Researcher: The target is subunit NDUFA2 from Blastocystis: MAWRYKLGKCLQEVRFLYCESSAGSKGVRDFIEKQYYSLKAMNPILPIIVRECDGTRAKVLARYDYNNMRELDLEDMTDKEVENCMKRLVEIGEVMPKCPTAIPRPESVV

The starting antibody Fv, with its heavy chain (HC) and light chain (LC) each numbered sequentially, is: VH: QVQLVQSGAEVKKPGASVKVSCKASGYTFTDYVIVWVRQAPGQGLEWMGDLVIINGYAFYSENFKGRVTMTRDTSTSTVYMELSSLRSEDTAVYYCARLHSEIPVLDHWGQGTLVTVSS VL: DIQMTQSPSSLSASVGDRVTITCQASQDVGKDLSWYQQKPGKAPKLLIYYTSRLADGVPSRFSGSGSGQDYTLTISSLQPEDFATYYCLQDYDEDRTFGQGTKLEIK

Predicted complex (target, then binder):
């Protein structure tokens, strides 16, 4: 559970790239269908960009502070394996350098 | 100022359903998550599920999946938890709690609702 | 699922004592561990989050530590208001799992 609520704290942007029709993108399509709206609701400020391109391999691109980027290949993954990749991107972000001048996410309450 | 006020105690027969309400105030209701936790008498705490308020999407514990439904009414800032096919082991205090938006921990709790299931 | 085991299940202590409660996870929980205090007839109250950070209004006599599978809550000098049941909570995986609780009683 915690990784879903940390996504916008640890990442500055997420991009999914996949094919609407290919078998190799089915796991990404299933993950997006099942979890996109919940992840967006949990992280209202985080850009979660979904791009469909014919013939592309399925992948996700994470952007961190200082424009550090990480790309993961999602081709032929199940939706559960895609979820595990998202957990990994969050874990990577937890140890990434944070920009001290970054604008805080809204709705921060303690 | 943040408050979660729950409905009153209930007594039910086995096989019935119960619907517990949780009214939120003092914050922007739709920006947060409500979590349900129960506690059987003399026992520990048990997570039941999360309800994302803005879209009504729920994450249920596998232990309750198929018997629990969590809903909200944004016009009254109220969350509902309905548990069906009640058994004697469902006798517990049921809590709603708010999930902190930046640090995912349960920062405010309702007062609890005792549900008693007896023959 | 991740199992959380607290030790001890109960203990008796006197005002002024140093108390340590442990929580062991069945796998690494990545410091996604919090501690809650519950008094009889009351809802739980958040004490510690992210292993070691005090929630607002929590006295400095409370501290948390740990990593991987092993976590501790320490009360450095026990006060009368600290007699309660304490729960750890992990939320690293797809579920939230509480420990079974530790009841702290007056000696």
């Amino acid at each position: 559970m915690a990784w879903r609520y940390k996504l916008g704290k640890c990442l500055q942007e997420v991009r999914f790239l996949y094919c609407e029709s290919s078998a190799g993108s089915k796991g990404v399509r299933d993950f997006i269908e099942k979890q996109y709206y919940s992840l967006k609701a949990m992280n209202p400020i985080l850009p979660i960009i979904v791009r469909e391109c014919d013939g592309t391999r399925a992948k996700v691109l994470a952007r961190y502070d200082y424009n550090n980027m990480r790309e993961l290949d999602l081709e032929d993954m199940t939706d559960k394996e895609v979820e595990n990749c998202m957990k990994r991107l969050v874990e990577i972000g937890e140890v990434m350098p944070k920009c001290p001048t970054a604008i805080p996410r809204p709705e921060s309450v303690v | 100022q943040v408050q979660l006020v729950q409905s009153g105690a209930e007594v039910k027969k086995p096989g019935a359903s119960v619907k517990v309400s949780c009214k939120a105030s003092g914050y922007t209701f739709t920006d947060y998550v409500i979590v349900w936790v129960r506690q059987a008498p003399g026992q520990g705490l048990e997570w039941m599920g999360d309800l994302v308020i803005i879209n009504g999407y729920a994450f249920y514990s596998e232990n309750f999946k198929g018997r629990v439904t969590m809903t909200r009414d944004t016009s009254t800032s109220t969350v509902y938890m309905e548990l069906s096919s009640l058994r004697s082991e469902d006798t517990a205090v049921y809590y709603c709690a708010r999930l902190h938006s930046e640090i995912p921990v349960l920062d405010h709790w309702g007062q609890g609702t005792l549900v008693t299931v007896s023959s | 699922d991740i199992q959380m085991t607290q030790s001890p299940s109960s203990l008796s202590a006197s005002v002024g004592d140093r108390v340590t409660i442990t929580c062991q996870a069945s796998q690494d929980v990545g410091k996604d561990l919090s501690w809650y205090q519950q008094k009889p007839g009351k809802a739980p109250k958040l004490l510690i989050y992210y292993t070691s950070r005090l929630a607002d209004g929590v006295p400095s006599r409370f501290s948390g530590s740990g990593s991987g599978q092993d976590y501790t809550l320490t009360i450095s000098s026990l006060q009368p208001e600290d007699f309660a049941t304490y729960y750890c909570l992990q939320d690293y995986d797809e579920d939230r799992t509480f420990g079974q609780g530790t009841k702290l009683e007056i000696k």

Modeller: All structures and binding effects here are computed predictions, and none is measured.

Researcher: LC R96, in CDR-L3, rests against target M1. How does R96W look for binding?

Modeller: Poor; predicted binding deteriorates. The variant has no reliable placement on the target, so its contacts are unknown. A rigid indole may fit badly where the flexible arginine lies alongside the methionine.

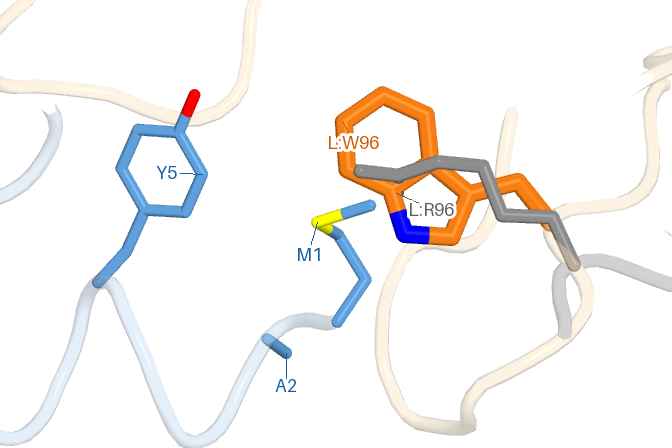
LC R96W near target M1, A2 and Y5, with the old side chain gray, the new one orange and target residues blue. Here and below, any dashes link polar atoms that lie close in one sampled model; the text counts only contacts that most of the models share.

Researcher: Say whether a smaller replacement for that arginine beside target M1, LC R96T, raises binding.

Modeller: It doesn't; it lowers predicted binding, again leaving the binding mode uncertain. Since both a bulky and a small residue do worse, arginine's reach or charge may matter. LC R96 stays.

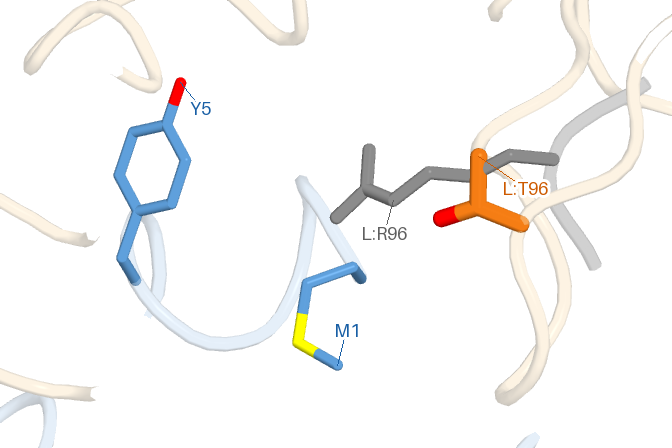
LC R96T with target M1 and Y5.

Researcher: HC Y57, in CDR-H2, hydrogen-bonds to the backbone of target K34 and touches target S38. Is binding gained or reduced with Y57F?

Modeller: Gained, in the prediction. The phenylalanine gives up both contacts and settles against target A41. Without its hydroxyl, the ring is probably better suited to that alanine's nonpolar methyl group. This becomes the best design so far, and HC Y57F carries forward.

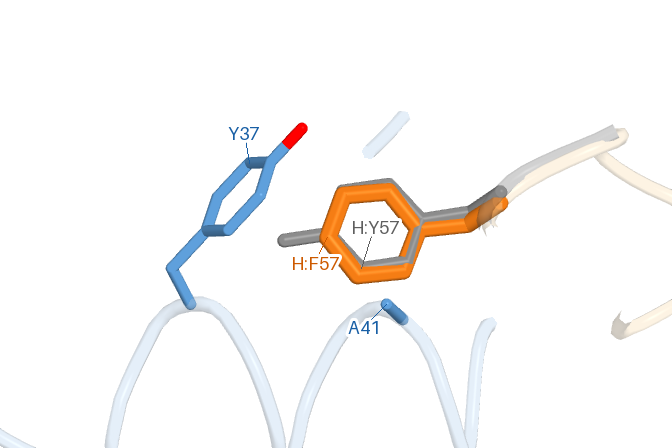
HC Y57F with target Y37 and A41, the old binder overlaid on the new pose.

Researcher: With HC F57 now against target A41, is the F57M variant predicted to strengthen or weaken binding?

Modeller: Predicted to weaken it greatly, with no dependable docked arrangement. Methionine is also hydrophobic, so that property alone seems insufficient. The flat, rigid ring may supply a shape that a flexible chain cannot.

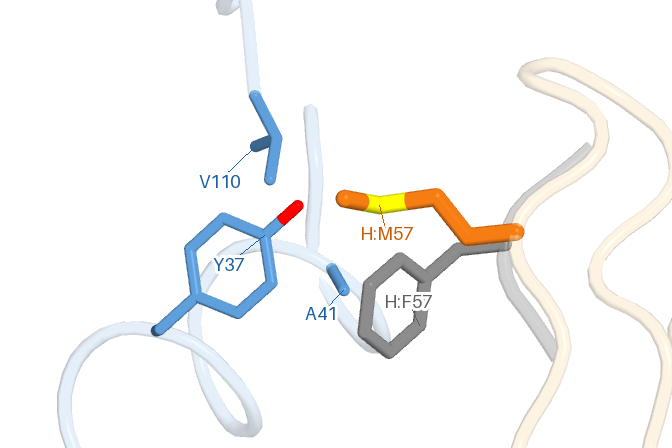
HC F57M overlaid on the earlier design's pose, with target Y37, A41 and V110.

Researcher: HC D50, also in CDR-H2, forms a hydrogen bond with target Y5. How does D50H look?

Modeller: Very poor; predicted binding falls sharply, and the antibody's position becomes uncertain. A compact carboxylate is a good acceptor for a tyrosine hydroxyl. Histidine can hydrogen-bond too, but its larger ring and lack of negative charge probably don't suit this spot.

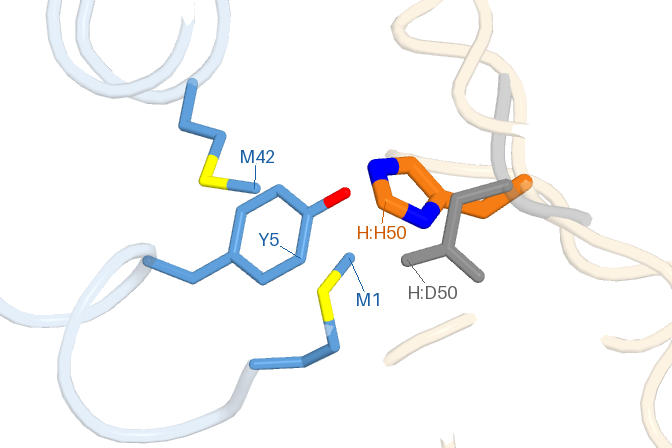
HC D50H overlaid on the earlier design's pose, with target M1, Y5 and M42.

Researcher: In the best design so far, HC N55 of the same loop hydrogen-bonds to the backbone of target A41. Say whether N55W raises binding.

Modeller: It doesn't; computed binding is far lower, and no trustworthy complex emerges. A small amide can approach the target's main chain closely, whereas tryptophan likely loses that bond and crowds the site.

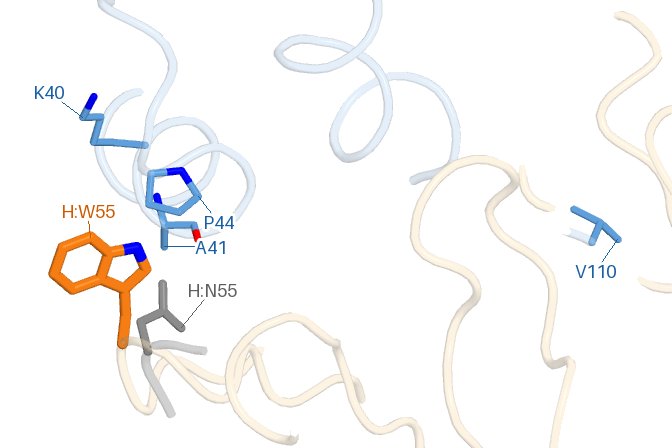
HC N55W with target K40, A41, P44 and V110.

Researcher: HC F59, further along CDR-H2, lies against target M1, S38 and M42. Is binding gained or reduced with F59N?

Modeller: Reduced by a wide margin in the prediction, which gives no credible pose to inspect. The ring spans two target methionines, and a short, polar asparagine probably cannot cover that largely hydrophobic surface.

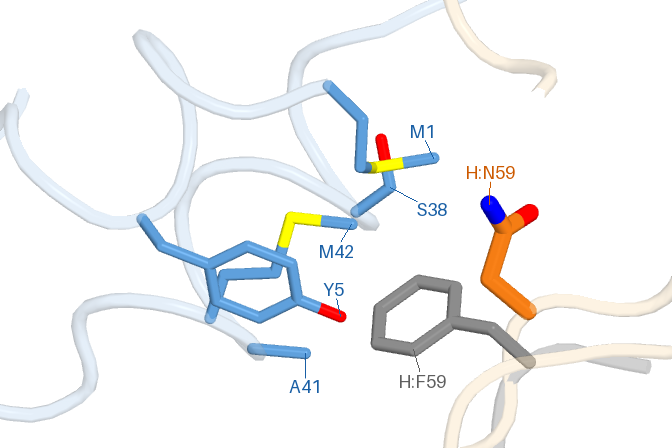
HC F59N with target M1, Y5, S38, A41 and M42.

Researcher: LC D91, in CDR-L3, makes backbone-to-backbone hydrogen bonds with target M1 and A2 and also nestles against A2. Is D91L predicted to strengthen or weaken binding?

Modeller: Predicted to weaken it severely, with the docking left unresolved. Leucine has the same backbone groups, so those bonds alone don't explain the loss. Aspartate may hold the loop in shape, or its charge may suit the start of the target chain.

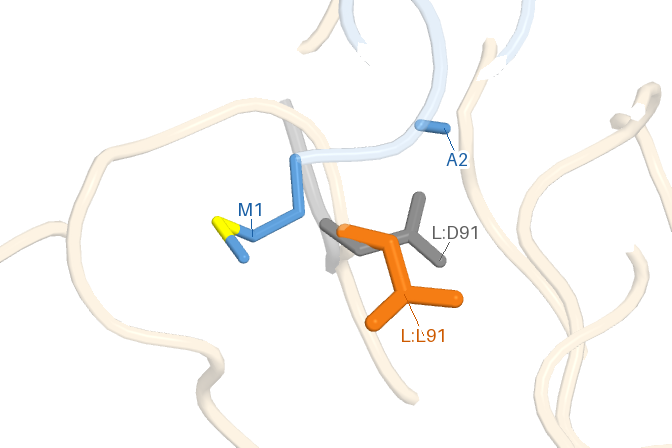
LC D91L overlaid on the earlier design's pose, with target M1 and A2.

Researcher: HC V33, in CDR-H1, touches target Y5. How does V33P look for binding?

Modeller: Unremarkable, with predicted binding about the same. Proline keeps the contact with target Y5, plausibly because it is compact and nonpolar like valine. The best design so far retains HC V33.

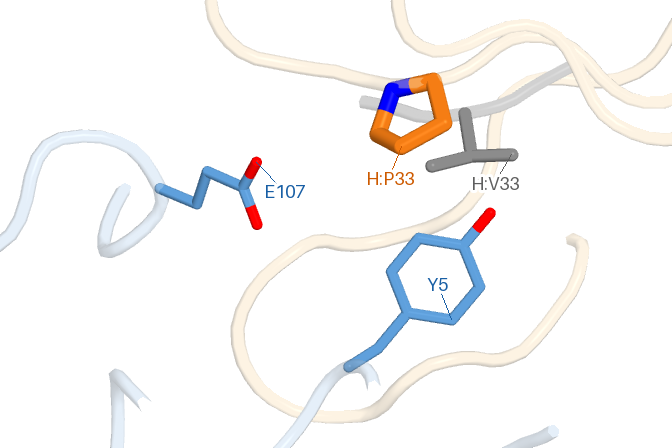
HC V33P with target Y5 and E107.

Researcher: HC P104, in CDR-H3, sits against target A2, Y5 and K6. Say whether P104D raises binding.

Modeller: It doesn't; it lowers modelled binding. Aspartate keeps only target A2, although elsewhere HC F57 picks up target S38. No salt bridge forms with target K6, despite the opposite charges. This position seems to need a nonpolar surface against the tyrosine ring and the lysine's carbon chain.

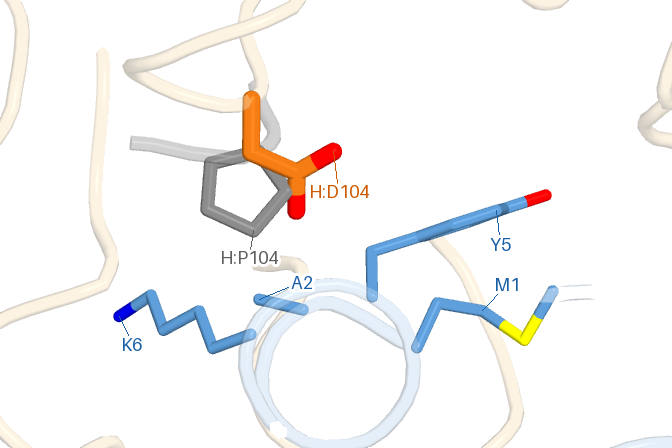
HC P104D with target M1, A2, Y5 and K6.

Researcher: Back at LC D91, whose backbone pairs with target M1 and A2, is binding gained or reduced with D91Y?

Modeller: Heavily reduced, as predicted, and the variant finds no convincing fit. Leucine and tyrosine both remove the charge and add bulk, so either effect could be responsible. LC D91 remains.

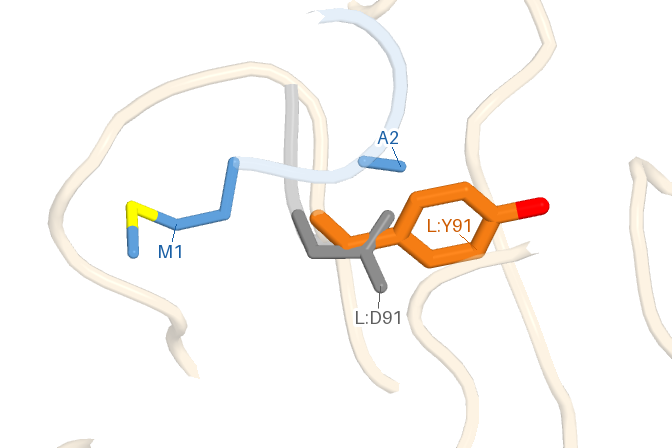
LC D91Y overlaid on the earlier design's pose, with target M1 and A2.

Researcher: Returning to HC F57 and its contact with target A41, is F57V predicted to strengthen or weaken binding?

Modeller: Predicted to weaken it. Valine still reaches target A41, so merely touching that residue isn't enough. It likely covers less surface, and together with the methionine result this points to a preference for an aromatic ring.

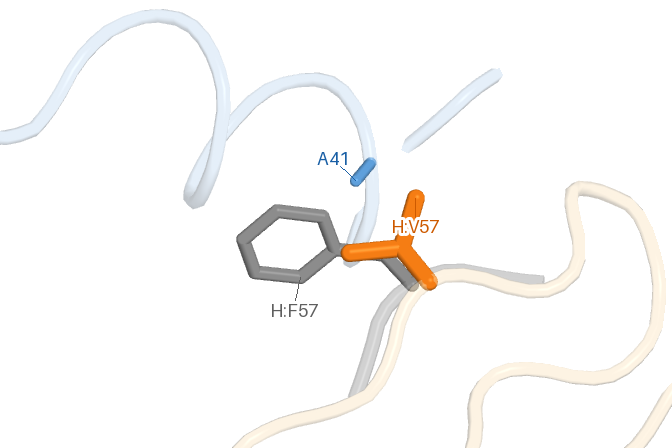
HC F57V with target A41, the old binder overlaid on the new pose.

Researcher: HC F59 still spans target M1, S38 and M42. How does F59Y look?

Modeller: Promising: predicted binding improves. Tyrosine keeps all three contacts while the antibody adjusts its position. HC W47, in the framework, now meets target M1, HC F57 adds target S38, and LC Y50 reaches target K6. Unlike asparagine, tyrosine preserves the ring. No hydrogen bond appears for its hydroxyl, so the gain may come from the altered seating. With HC Y57F and F59Y, this is the best design so far.

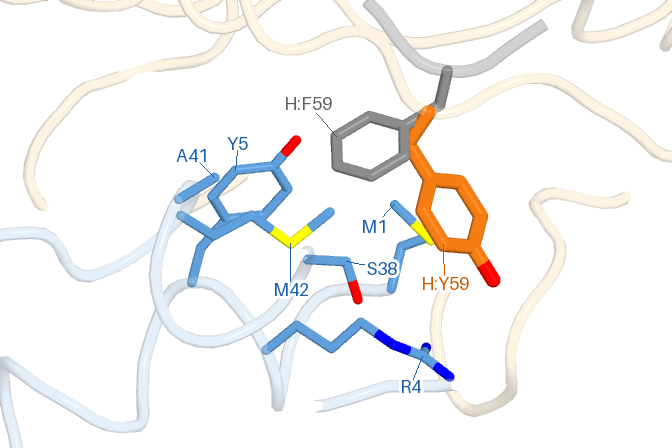
HC F59Y with target M1, R4, Y5, S38, A41 and M42.

Researcher: In that design HC V33 remains against target Y5. Say whether V33M raises binding.

Modeller: It doesn't; predicted binding drops steeply. The antibody docks in another way, with the methionine on target S38 and M42 instead of Y5. Valine and proline both fit, so the longer side chain probably exceeds the room beside the tyrosine.

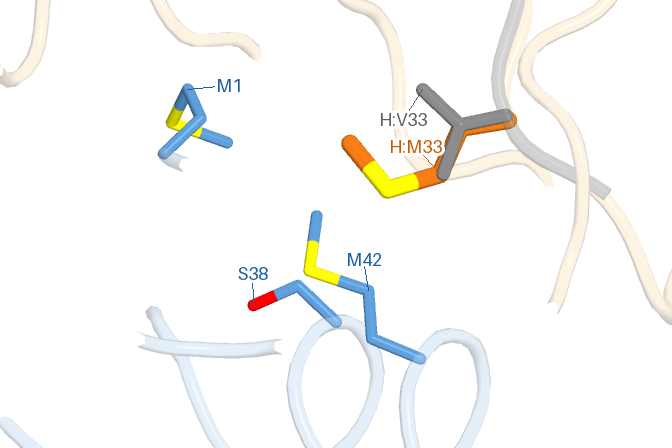
HC V33M with target M1, S38 and M42, the old binder overlaid on the new pose.

Researcher: HC P104 still touches target A2, Y5 and K6. Is binding gained or reduced with P104I?

Modeller: Gained, according to the prediction, even though LC Y50 loses its contact with target K6. Isoleucine touches the same three residues as proline, so the contacts alone don't account for the improvement. Its larger hydrocarbon side chain may fill the space more fully, which agrees with aspartate doing worse. HC P104I is kept.

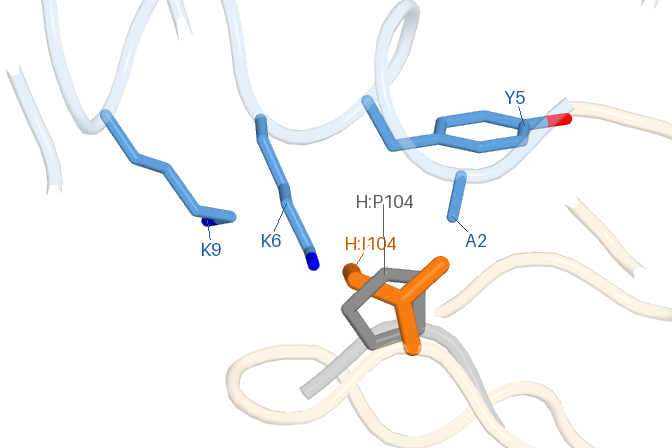
HC P104I with target A2, Y5, K6 and K9.

Researcher: Which design is best overall?

Modeller: The one combining HC Y57F, F59Y and P104I, with the LC unchanged. It is predicted to bind far better than the starting antibody, although confidence in its interface is only moderate.

Its sequence is: VH: QVQLVQSGAEVKKPGASVKVSCKASGYTFTDYVIVWVRQAPGQGLEWMGDLVIINGFAYYSENFKGRVTMTRDTSTSTVYMELSSLRSEDTAVYYCARLHSEIIVLDHWGQGTLVTVSS VL: DIQMTQSPSSLSASVGDRVTITCQASQDVGKDLSWYQQKPGKAPKLLIYYTSRLADGVPSRFSGSGSGQDYTLTISSLQPEDFATYYCLQDYDEDRTFGQGTKLEIK

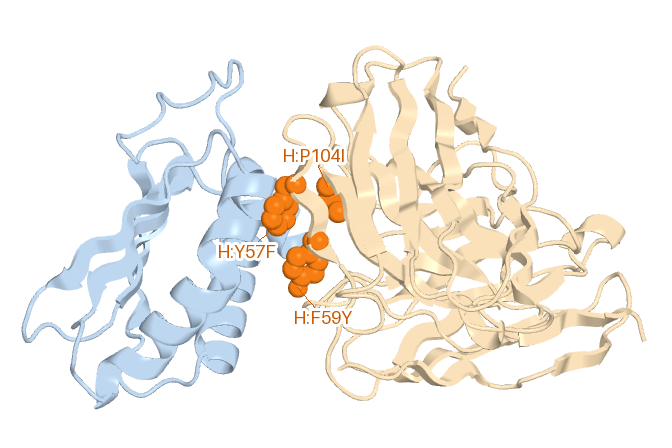
The whole final complex, with the target pale blue, the binder pale orange and side chains that differ from the start as orange spheres.

Researcher: What does this target want from a binder?

Modeller: The predictions favor a close grip on its N-terminal residues and aromatic cover for the helical patch at target S38, A41 and M42. On that patch they prefer phenylalanine at HC 57 and tyrosine at HC 59, which also reaches target M1, with HC N55 bonding to the backbone of target A41.

Around target Y5, they favor a compact nonpolar residue at HC 33, a larger hydrophobic one such as isoleucine at HC 104, and aspartate at HC 50 for the hydrogen bond. At target M1 and A2, they favor keeping LC D91 and R96. The modelled salt bridges from LC D32 to target K6 and from LC E94 to target K80 also belong to the interface, but no replacement tests their importance.

The predictions argue against losing the rings at HC 57 and 59, placing a negative charge at HC 104, or swapping LC R96 for tryptophan or threonine. They also disfavor the bulkier residues tried at HC 33, 50 and 55 and LC 91, where small side chains appear to fit the target best.